Client: How does a nanobody grip an exposed sheet, where greasy side chains lie among charged and polar ones that are content in water? My target is the HPr-like protein Crh, from Bacillaceae.

Target sequence: MLIKRMKVQLSGGLLARHTALFVREACSFQSDIFLSKDGKCVNGKSIMKVMALAVKKGDEITLLTNGADEHVAARTLEEFLLTKHR

Starting nanobody: QVQLQESGGGLVQAGGSLRLSCTTSGFISGPTLDSWFRQAPGEEREFVGAITSSGDYIDYADSVKGRFTISRDNAKNTFYLQMNSLKTEDTAVYYCAKIVFRGGGSGGDASNYWGQGTQVTVSS

The two are predicted to dock like this:
């Protein structure tokens, strides 16, 4: 299980299009993917649940990955959230 | 029915120490992430620190690193926040939280639990 706490740098955060792109990327991994904001943790492979977190640029979030490809998943999704423009 | 209960809050002078406890009642199966948050009046809730059920991951907010320590006692279903070198800016309601993970690849799930909060007041 890998856990990475970070400050979101993505312009517009995880709004509509960015949520869809994030979830598509998360679904490409076999590992379980979770996002937590302010102690509310959701399945990172669910568009509706990720949208409900209302992740904005500057928010502190925790990314959690657990499974066989957890290292690649964590690196890829962290890079997604720390990239200023997509 | 899983419930979390904080204890150990109170009034302490600056430079002092306090230990908070969070006891879980009810059955939990699977890995967990156990966390402390705090909220001062008029402010947003702030992450303080977290520990996994295995103990392999421990993390702290920058504002508390070196002063606060998280630990677990699995036999007592309890995790702790040891707060040393307390400052007046540490004054807040402290909440414990637990996330319980159920695996399953794309079907993974997480259950979120919170305590009621315990007041910590640091006087100068």
């Amino acid at each position: 299980m890998l856990i990475k706490r970070m400050k979101v740098q993505l312009s517009g955060g995880l709004l509509a299009r960015h949520t869809a792109l994030f979830v598509r990327e998360a679904c490409s991994f076999q590992s379980d993917i979770f996002l937590s904001k302010d102690g509310k943790c959701v399945n990172g492979k669910s568009i509706m649940k990720v949208m409900a977190l209302a992740v904005k640029k500057g928010d502190e979030i925790t990314l959690l990955t657990n499974g066989a490809d957890e290292h690649v998943a964590a690196r890829t999704l962290e890079e997604f959230l720390l990239t200023k423009h997509r | 029915q899983v419930q979390l209960q904080e204890s150990g809050g109170g009034l302490v002078q600056a430079g002092g120490s306090l230990r908070l406890s969070c006891t879980t009642s009810g059955f939990i199966s699977g890995p967990t992430l156990d966390s402390w948050f705090r909220q001062a009046p008029g402010e947003e809730r702030e992450f303080v620190g977290a520990i996994t059920s295995s103990g392999d991951y421990i993390d702290y907010a920058d504002s508390v690193k070196g002063r606060f320590t998280i630990s677990r006692d699995n036999a007592k279903n309890t995790f702790y926040l040891q707060m040393n070198s307390l400052k007046t800016e540490d004054t807040a309601v402290y909440y414990c939280a637990k996330i319980v993970f159920r695996g399953g690849g794309s079907g993974g799930d997480a259950s979120n639990y919170w305590g009621q909060g315990t007041q910590v007041t640091v006087s100068s």

Consultant: It has to cover the greasy parts while giving buried polar groups new partners. Here target I3, F34, C41 and L64 share the strands with R5, D32 and N43. Every structure and binding effect I describe is predicted, not measured. Numbering runs sequentially along each chain, with no antibody scheme, and each candidate is compared with the incumbent, the best design so far.

Client: Binder G104, in CDR3, only grazes target D32. What does G104T do?

Consultant: Predicted affinity holds about level, so the start remains the incumbent. T104 makes a backbone hydrogen bond to target D32, and binder G105 gains one to target K45, but binder N112 stops resting against target C41. The gains and the loss may cancel.

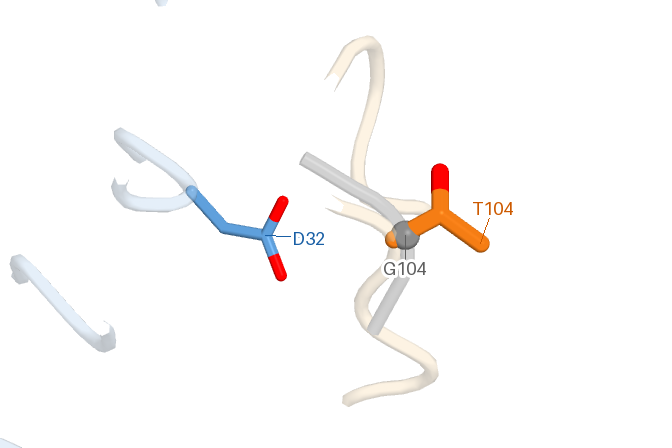
G104T beside target D32, with the old side chain gray, the new one orange and target residues blue. These views use one predicted model apiece and draw its polar contacts as dashes; the text counts only contacts that most of the models share.

Client: Binder A110, in CDR3, sits against target F34 and C41. How about A110R?

Consultant: Predicted affinity falls sharply, and the candidate has no reliable placement on the target. A long, charged arginine probably cannot fit the hydrophobic spot that holds alanine's methyl group.

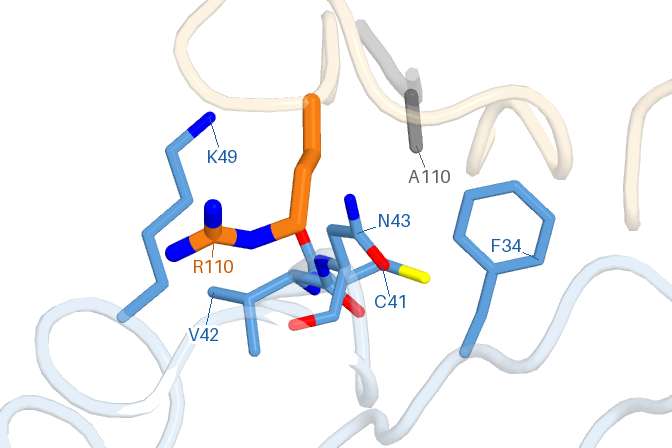
A110R laid onto the earlier design's pose, with target F34, C41, V42, N43 and K49.

Client: And F101K? That CDR3 ring lies against target M1, F34 and L64.

Consultant: There is a large fall in predicted affinity, with no dependable bound structure. Lysine likely gives up the ring's broad packing while bringing a charge onto a greasy patch.

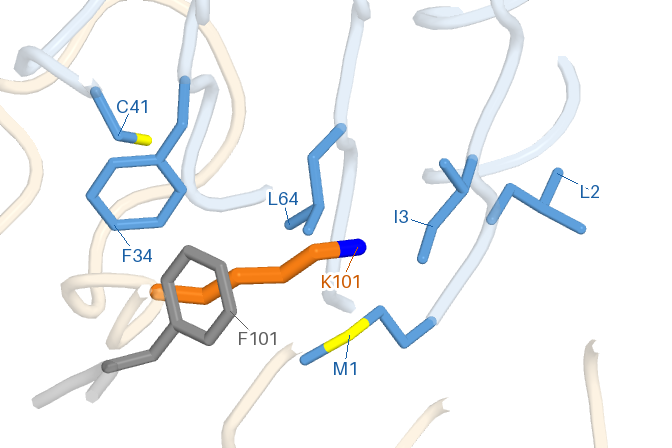
F101K laid onto the earlier design's pose, with target residues including M1, F34 and L64.

Client: Nearby, binder I99 touches target C41. What happens with I99P?

Consultant: Predicted affinity falls steeply, and how this candidate would dock is uncertain. Proline restricts the backbone and lacks an amide hydrogen, so it may distort the base of CDR3 as well as losing isoleucine's contact.

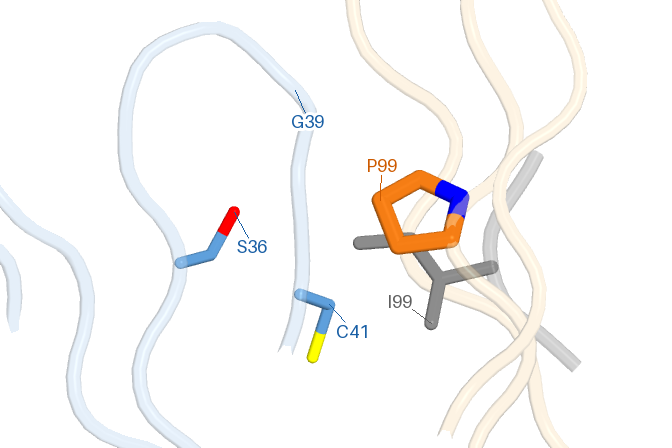
I99P with target S36, G39 and C41.

Client: Binder S106, in CDR3, makes faint contact with target N43. What about S106G?

Consultant: Predicted affinity rises, and this becomes the incumbent. The G106 backbone hydrogen bonds to the backbone of target Q30, and to target D32 and K45. Binder G107 adds a backbone bond to D32 too. Glycine probably permits a turn that is awkward for serine, bringing the main chain to these polar partners.

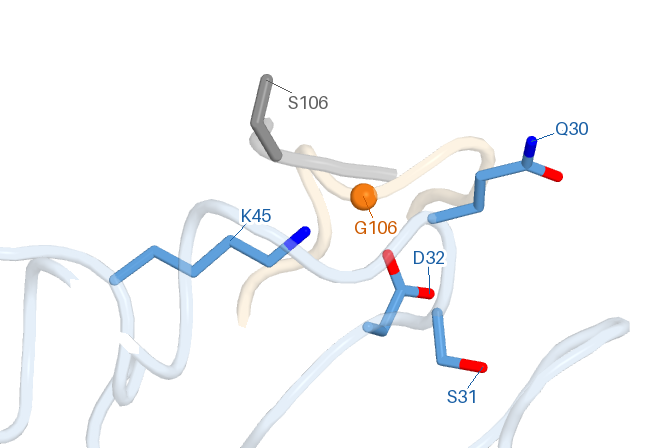
S106G with target Q30, S31, D32 and K45.

Client: In the same loop, binder D109 forms a salt bridge with target K49. How does D109E fare?

Consultant: It raises predicted affinity, so the incumbent now carries S106G/D109E. Yet E109 only brushes target F34, and the salt bridge is no longer seen. The charge is kept on a longer side chain, but the contacts don't explain the gain.

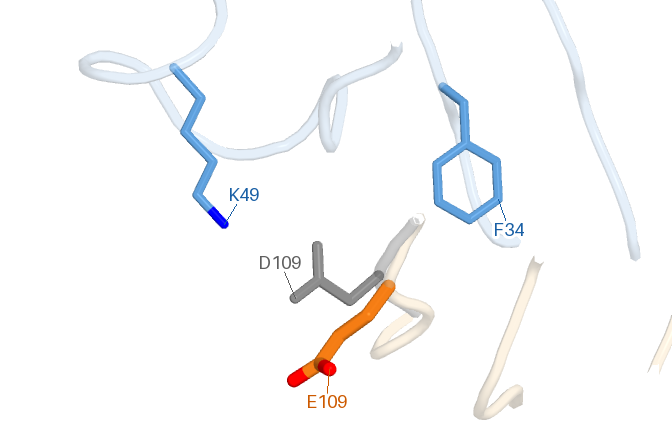
D109E with target F34 and K49.

Client: Binder G104 still just skims target D32. What of G104S?

Consultant: Predicted affinity falls, so glycine stays, even though S104 makes a backbone hydrogen bond to target D32. A side chain may cost the loop some freedom here, although threonine is tolerated in the starting design. An added hydrogen bond need not be a net gain.

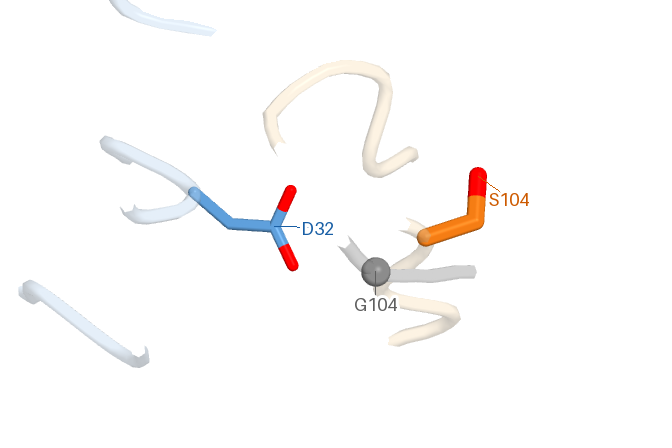
G104S with target D32.

Client: Binder N112, in CDR3, leans on target K40 and C41 and hydrogen bonds to the C41 backbone. What follows from N112L?

Consultant: Predicted affinity falls a long way, and no trustworthy arrangement emerges. Leucine is similar in size, but its side chain cannot hydrogen bond, which suggests that the amide's link to the target strand matters.

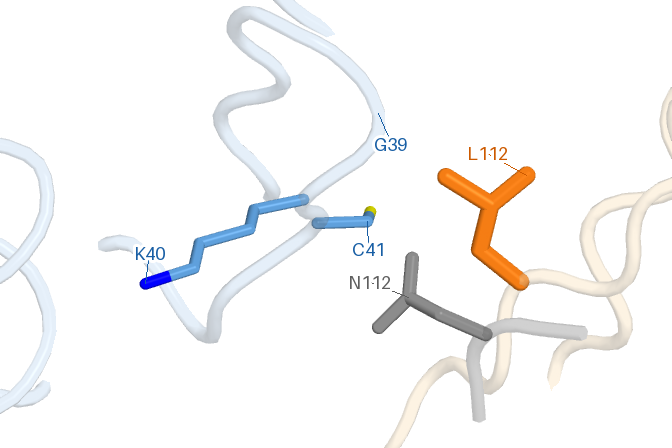
N112L with target G39, K40 and C41.

Client: In CDR1, binder L33 now lightly touches target I3 and L64. And L33W?

Consultant: The fall in predicted affinity is large. W33 does settle against target I3, and binder D59 gains packing with target R5, so the contacts don't account for it. The bulky ring might disturb the neighboring binder loops.

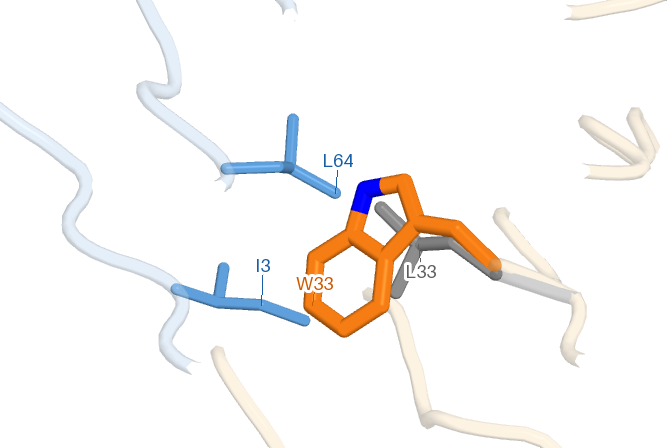
L33W with target I3 and L64.

Client: Binder Y57, in CDR2, rests on target I3. What does Y57L give?

Consultant: Predicted affinity falls heavily, leaving the binding geometry unresolved. Leucine is hydrophobic too, so the reach or flat face of the tyrosine is probably what counts.

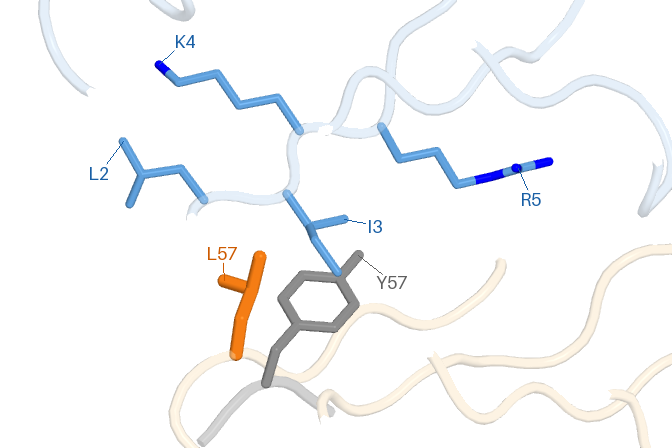
Y57L with target L2, I3, K4 and R5.

Client: Back in CDR3, binder G108 makes a backbone hydrogen bond to target D32. How about G108Y?

Consultant: This candidate falls far below the incumbent in predicted affinity and cannot be placed with confidence. The loop likely runs too close to the target, or turns too tightly, to take a ring here.

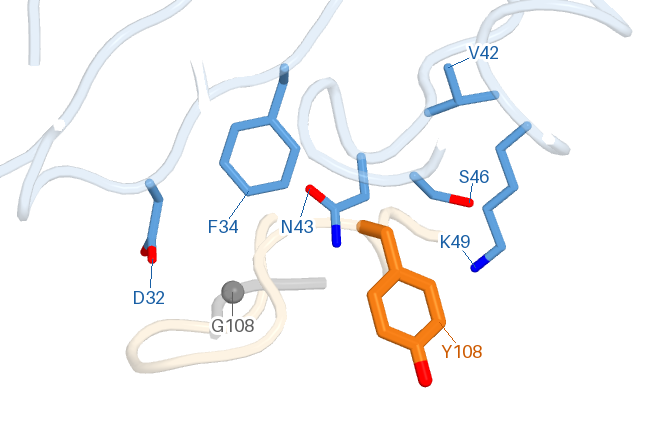
G108Y laid onto the earlier design's pose, with target residues including D32, F34 and N43.

Client: Binder E109 has only that glancing contact with target F34. What does E109M do?

Consultant: Predicted affinity falls sharply. M109 touches target F34 just as lightly, so the contacts offer no explanation. Losing the negative charge may be the cost.

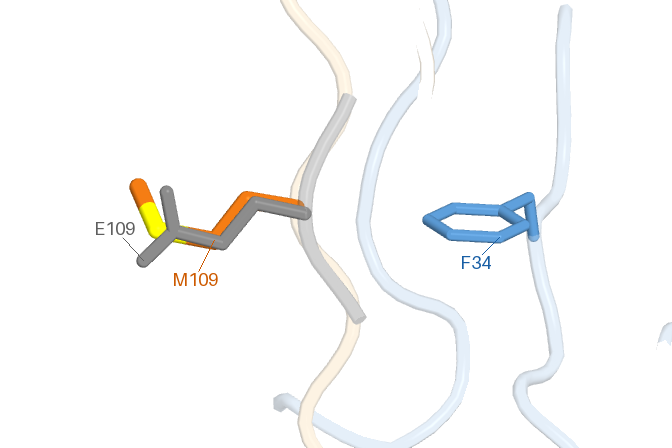
E109M with target F34.

Client: Binder G106 bonds through its backbone to target Q30 and D32. What happens with G106A?

Consultant: That one methyl group brings a large fall in predicted affinity. A106 merely grazes target N43 and K45, and binder G107 loses its bond to target D32. As with serine, a side chain seems to disfavor the close-fitting turn.

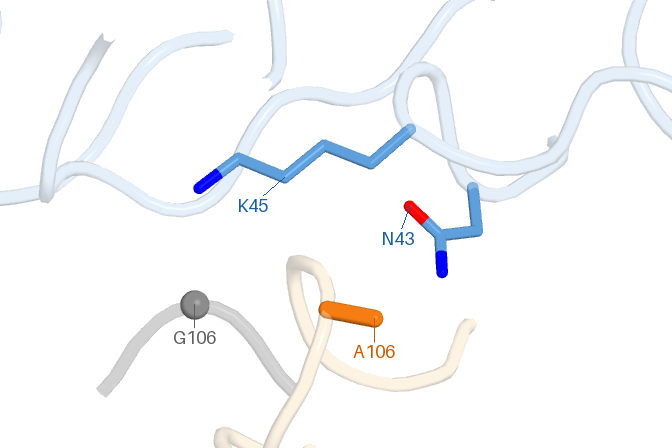
G106A with target N43 and K45, the old binder laid onto the new pose.

Client: And E109V, replacing the binder glutamate that brushes target F34?

Consultant: Predicted affinity falls steeply, while V109 keeps the same marginal contact. Both hydrophobic replacements fare badly, which suggests a preference for an acid, perhaps for its solvation or its longer-range attraction to target K49.

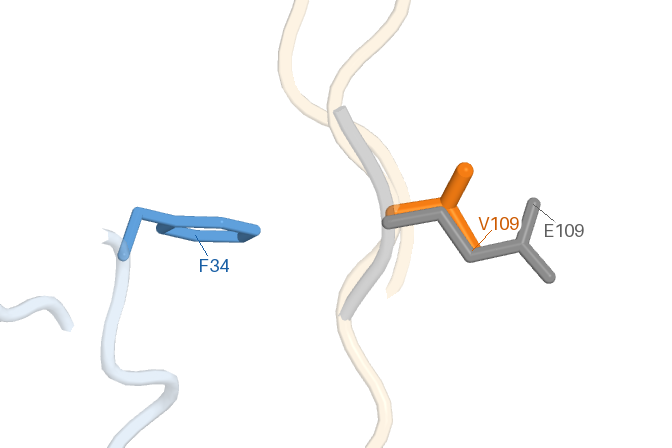
E109V with target F34.

Client: What about G106Y, at the binder glycine bonded to target Q30 and D32?

Consultant: Here too predicted affinity falls far. Y106 finds no lasting contact with the target, and the bond from binder G107 to target D32 disappears. Serine, alanine and tyrosine all trail glycine, which points to backbone shape as the likely requirement.

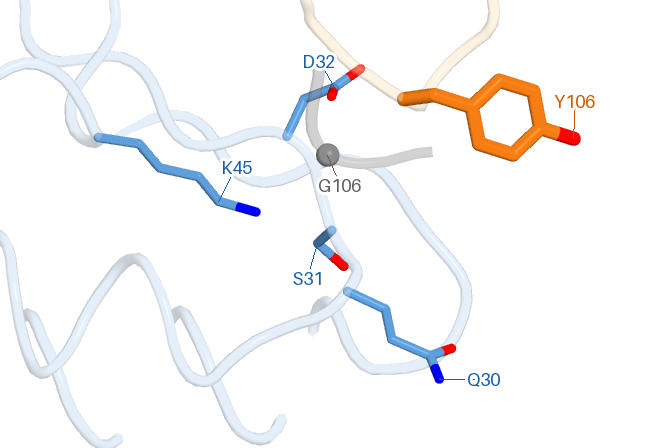
G106Y with target Q30, S31, D32 and K45.

Client: Binder G104 sits at the fringe of target D32. How does G104Y fare?

Consultant: It lowers predicted affinity greatly. Y104 still hardly reaches target D32, though binder G108 gains a backbone hydrogen bond to target N43. The contacts leave the cause unclear; the ring may hamper the loop without finding a surface to cover.

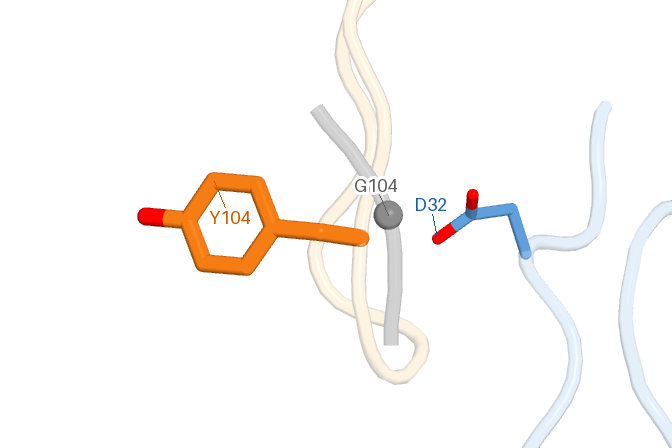
G104Y with target D32.

Client: Its neighbor, binder G103, also only skims target D32. What does G103F do?

Consultant: Predicted affinity rises, and the edit joins the incumbent. F103 lies across target M1, D32, F34, L64 and N66. Binder G104 gains a backbone bond to target D32 and binder W114 meets target D38, while binder F101 lets go of target M1. The ring probably covers hydrophobic surface that glycine leaves open.

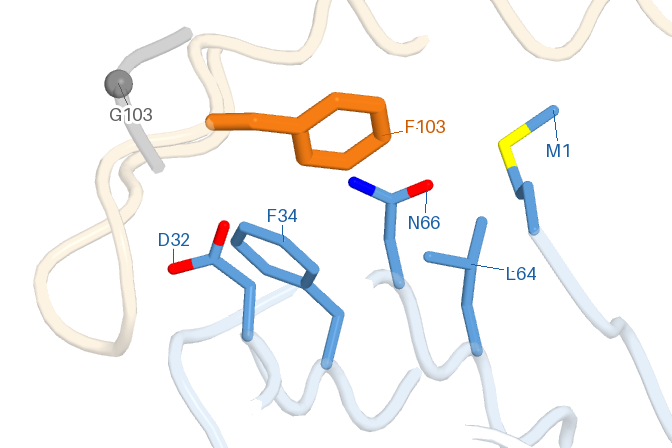
G103F with target M1, D32, F34, L64 and N66.

Client: With binder F103 on target M1, D32, F34, L64 and N66, what about F103L?

Consultant: Predicted affinity is essentially unchanged, and the incumbent keeps phenylalanine. L103 retains those contacts except target L64, while binder F101 regains target M1 and binder G106 makes a backbone bond to target K45. Hydrophobic bulk seems to matter more here than aromaticity.

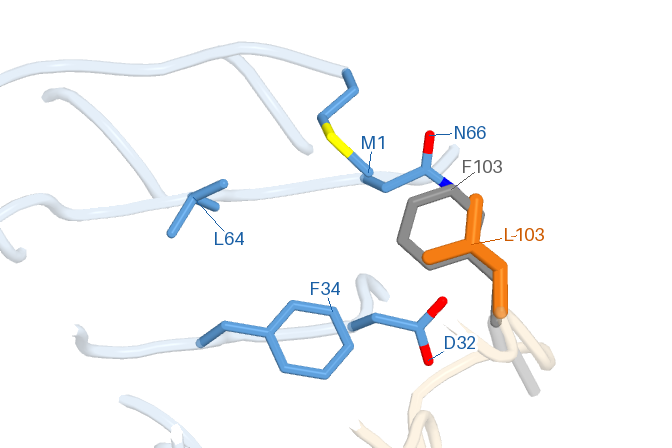
F103L with target M1, D32, F34, L64 and N66.

Client: Which design comes out best overall?

Consultant: The one carrying G103F/S106G/D109E, with a confidently modelled interface and predicted affinity far above the start.

Its sequence is: QVQLQESGGGLVQAGGSLRLSCTTSGFISGPTLDSWFRQAPGEEREFVGAITSSGDYIDYADSVKGRFTISRDNAKNTFYLQMNSLKTEDTAVYYCAKIVFRFGGGGGEASNYWGQGTQVTVSS

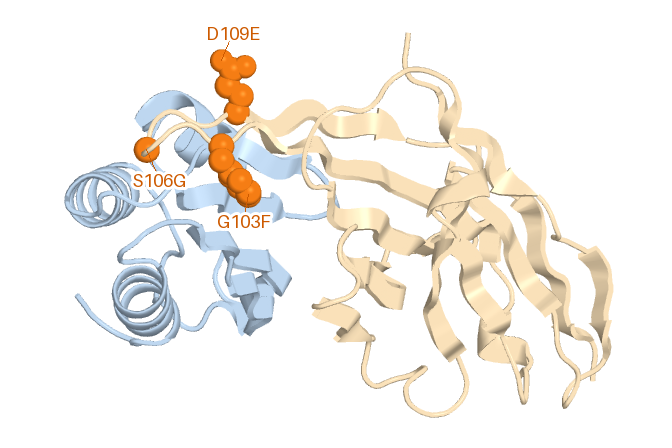
The whole final complex, with the target pale blue, the binder pale orange and the side chains that differ from the start as orange spheres.

Client: So what does this target want from a binder?

Consultant: The predictions favor hydrophobic cover, sized to each spot, over target M1, F34, C41 and L64. On the binder that means I99, F101, phenylalanine or leucine at 103, and a small alanine at 110. They also favor a glycine-rich loop, especially binder G106 and G108, whose backbone meets target Q30, D32 and N43. Binder N112 supplies an amide for the target C41 backbone, binder Y57 a ring for target I3, and glutamate does best among the residues tried at binder 109.

Around these, binder F37, R45 and W114 engage the target's D38 and G39 loop, and binder F47, D59 and Y60 hold target R5, though no edit tests those positions.

In the binder, the predictions disfavor positive charge at 101 or 110, proline at 99, tryptophan at 33, leucine at 57 or 112, and hydrophobic residues at 109. They also favor leaving glycine at 104, 106 and 108, where no side chain tried does better.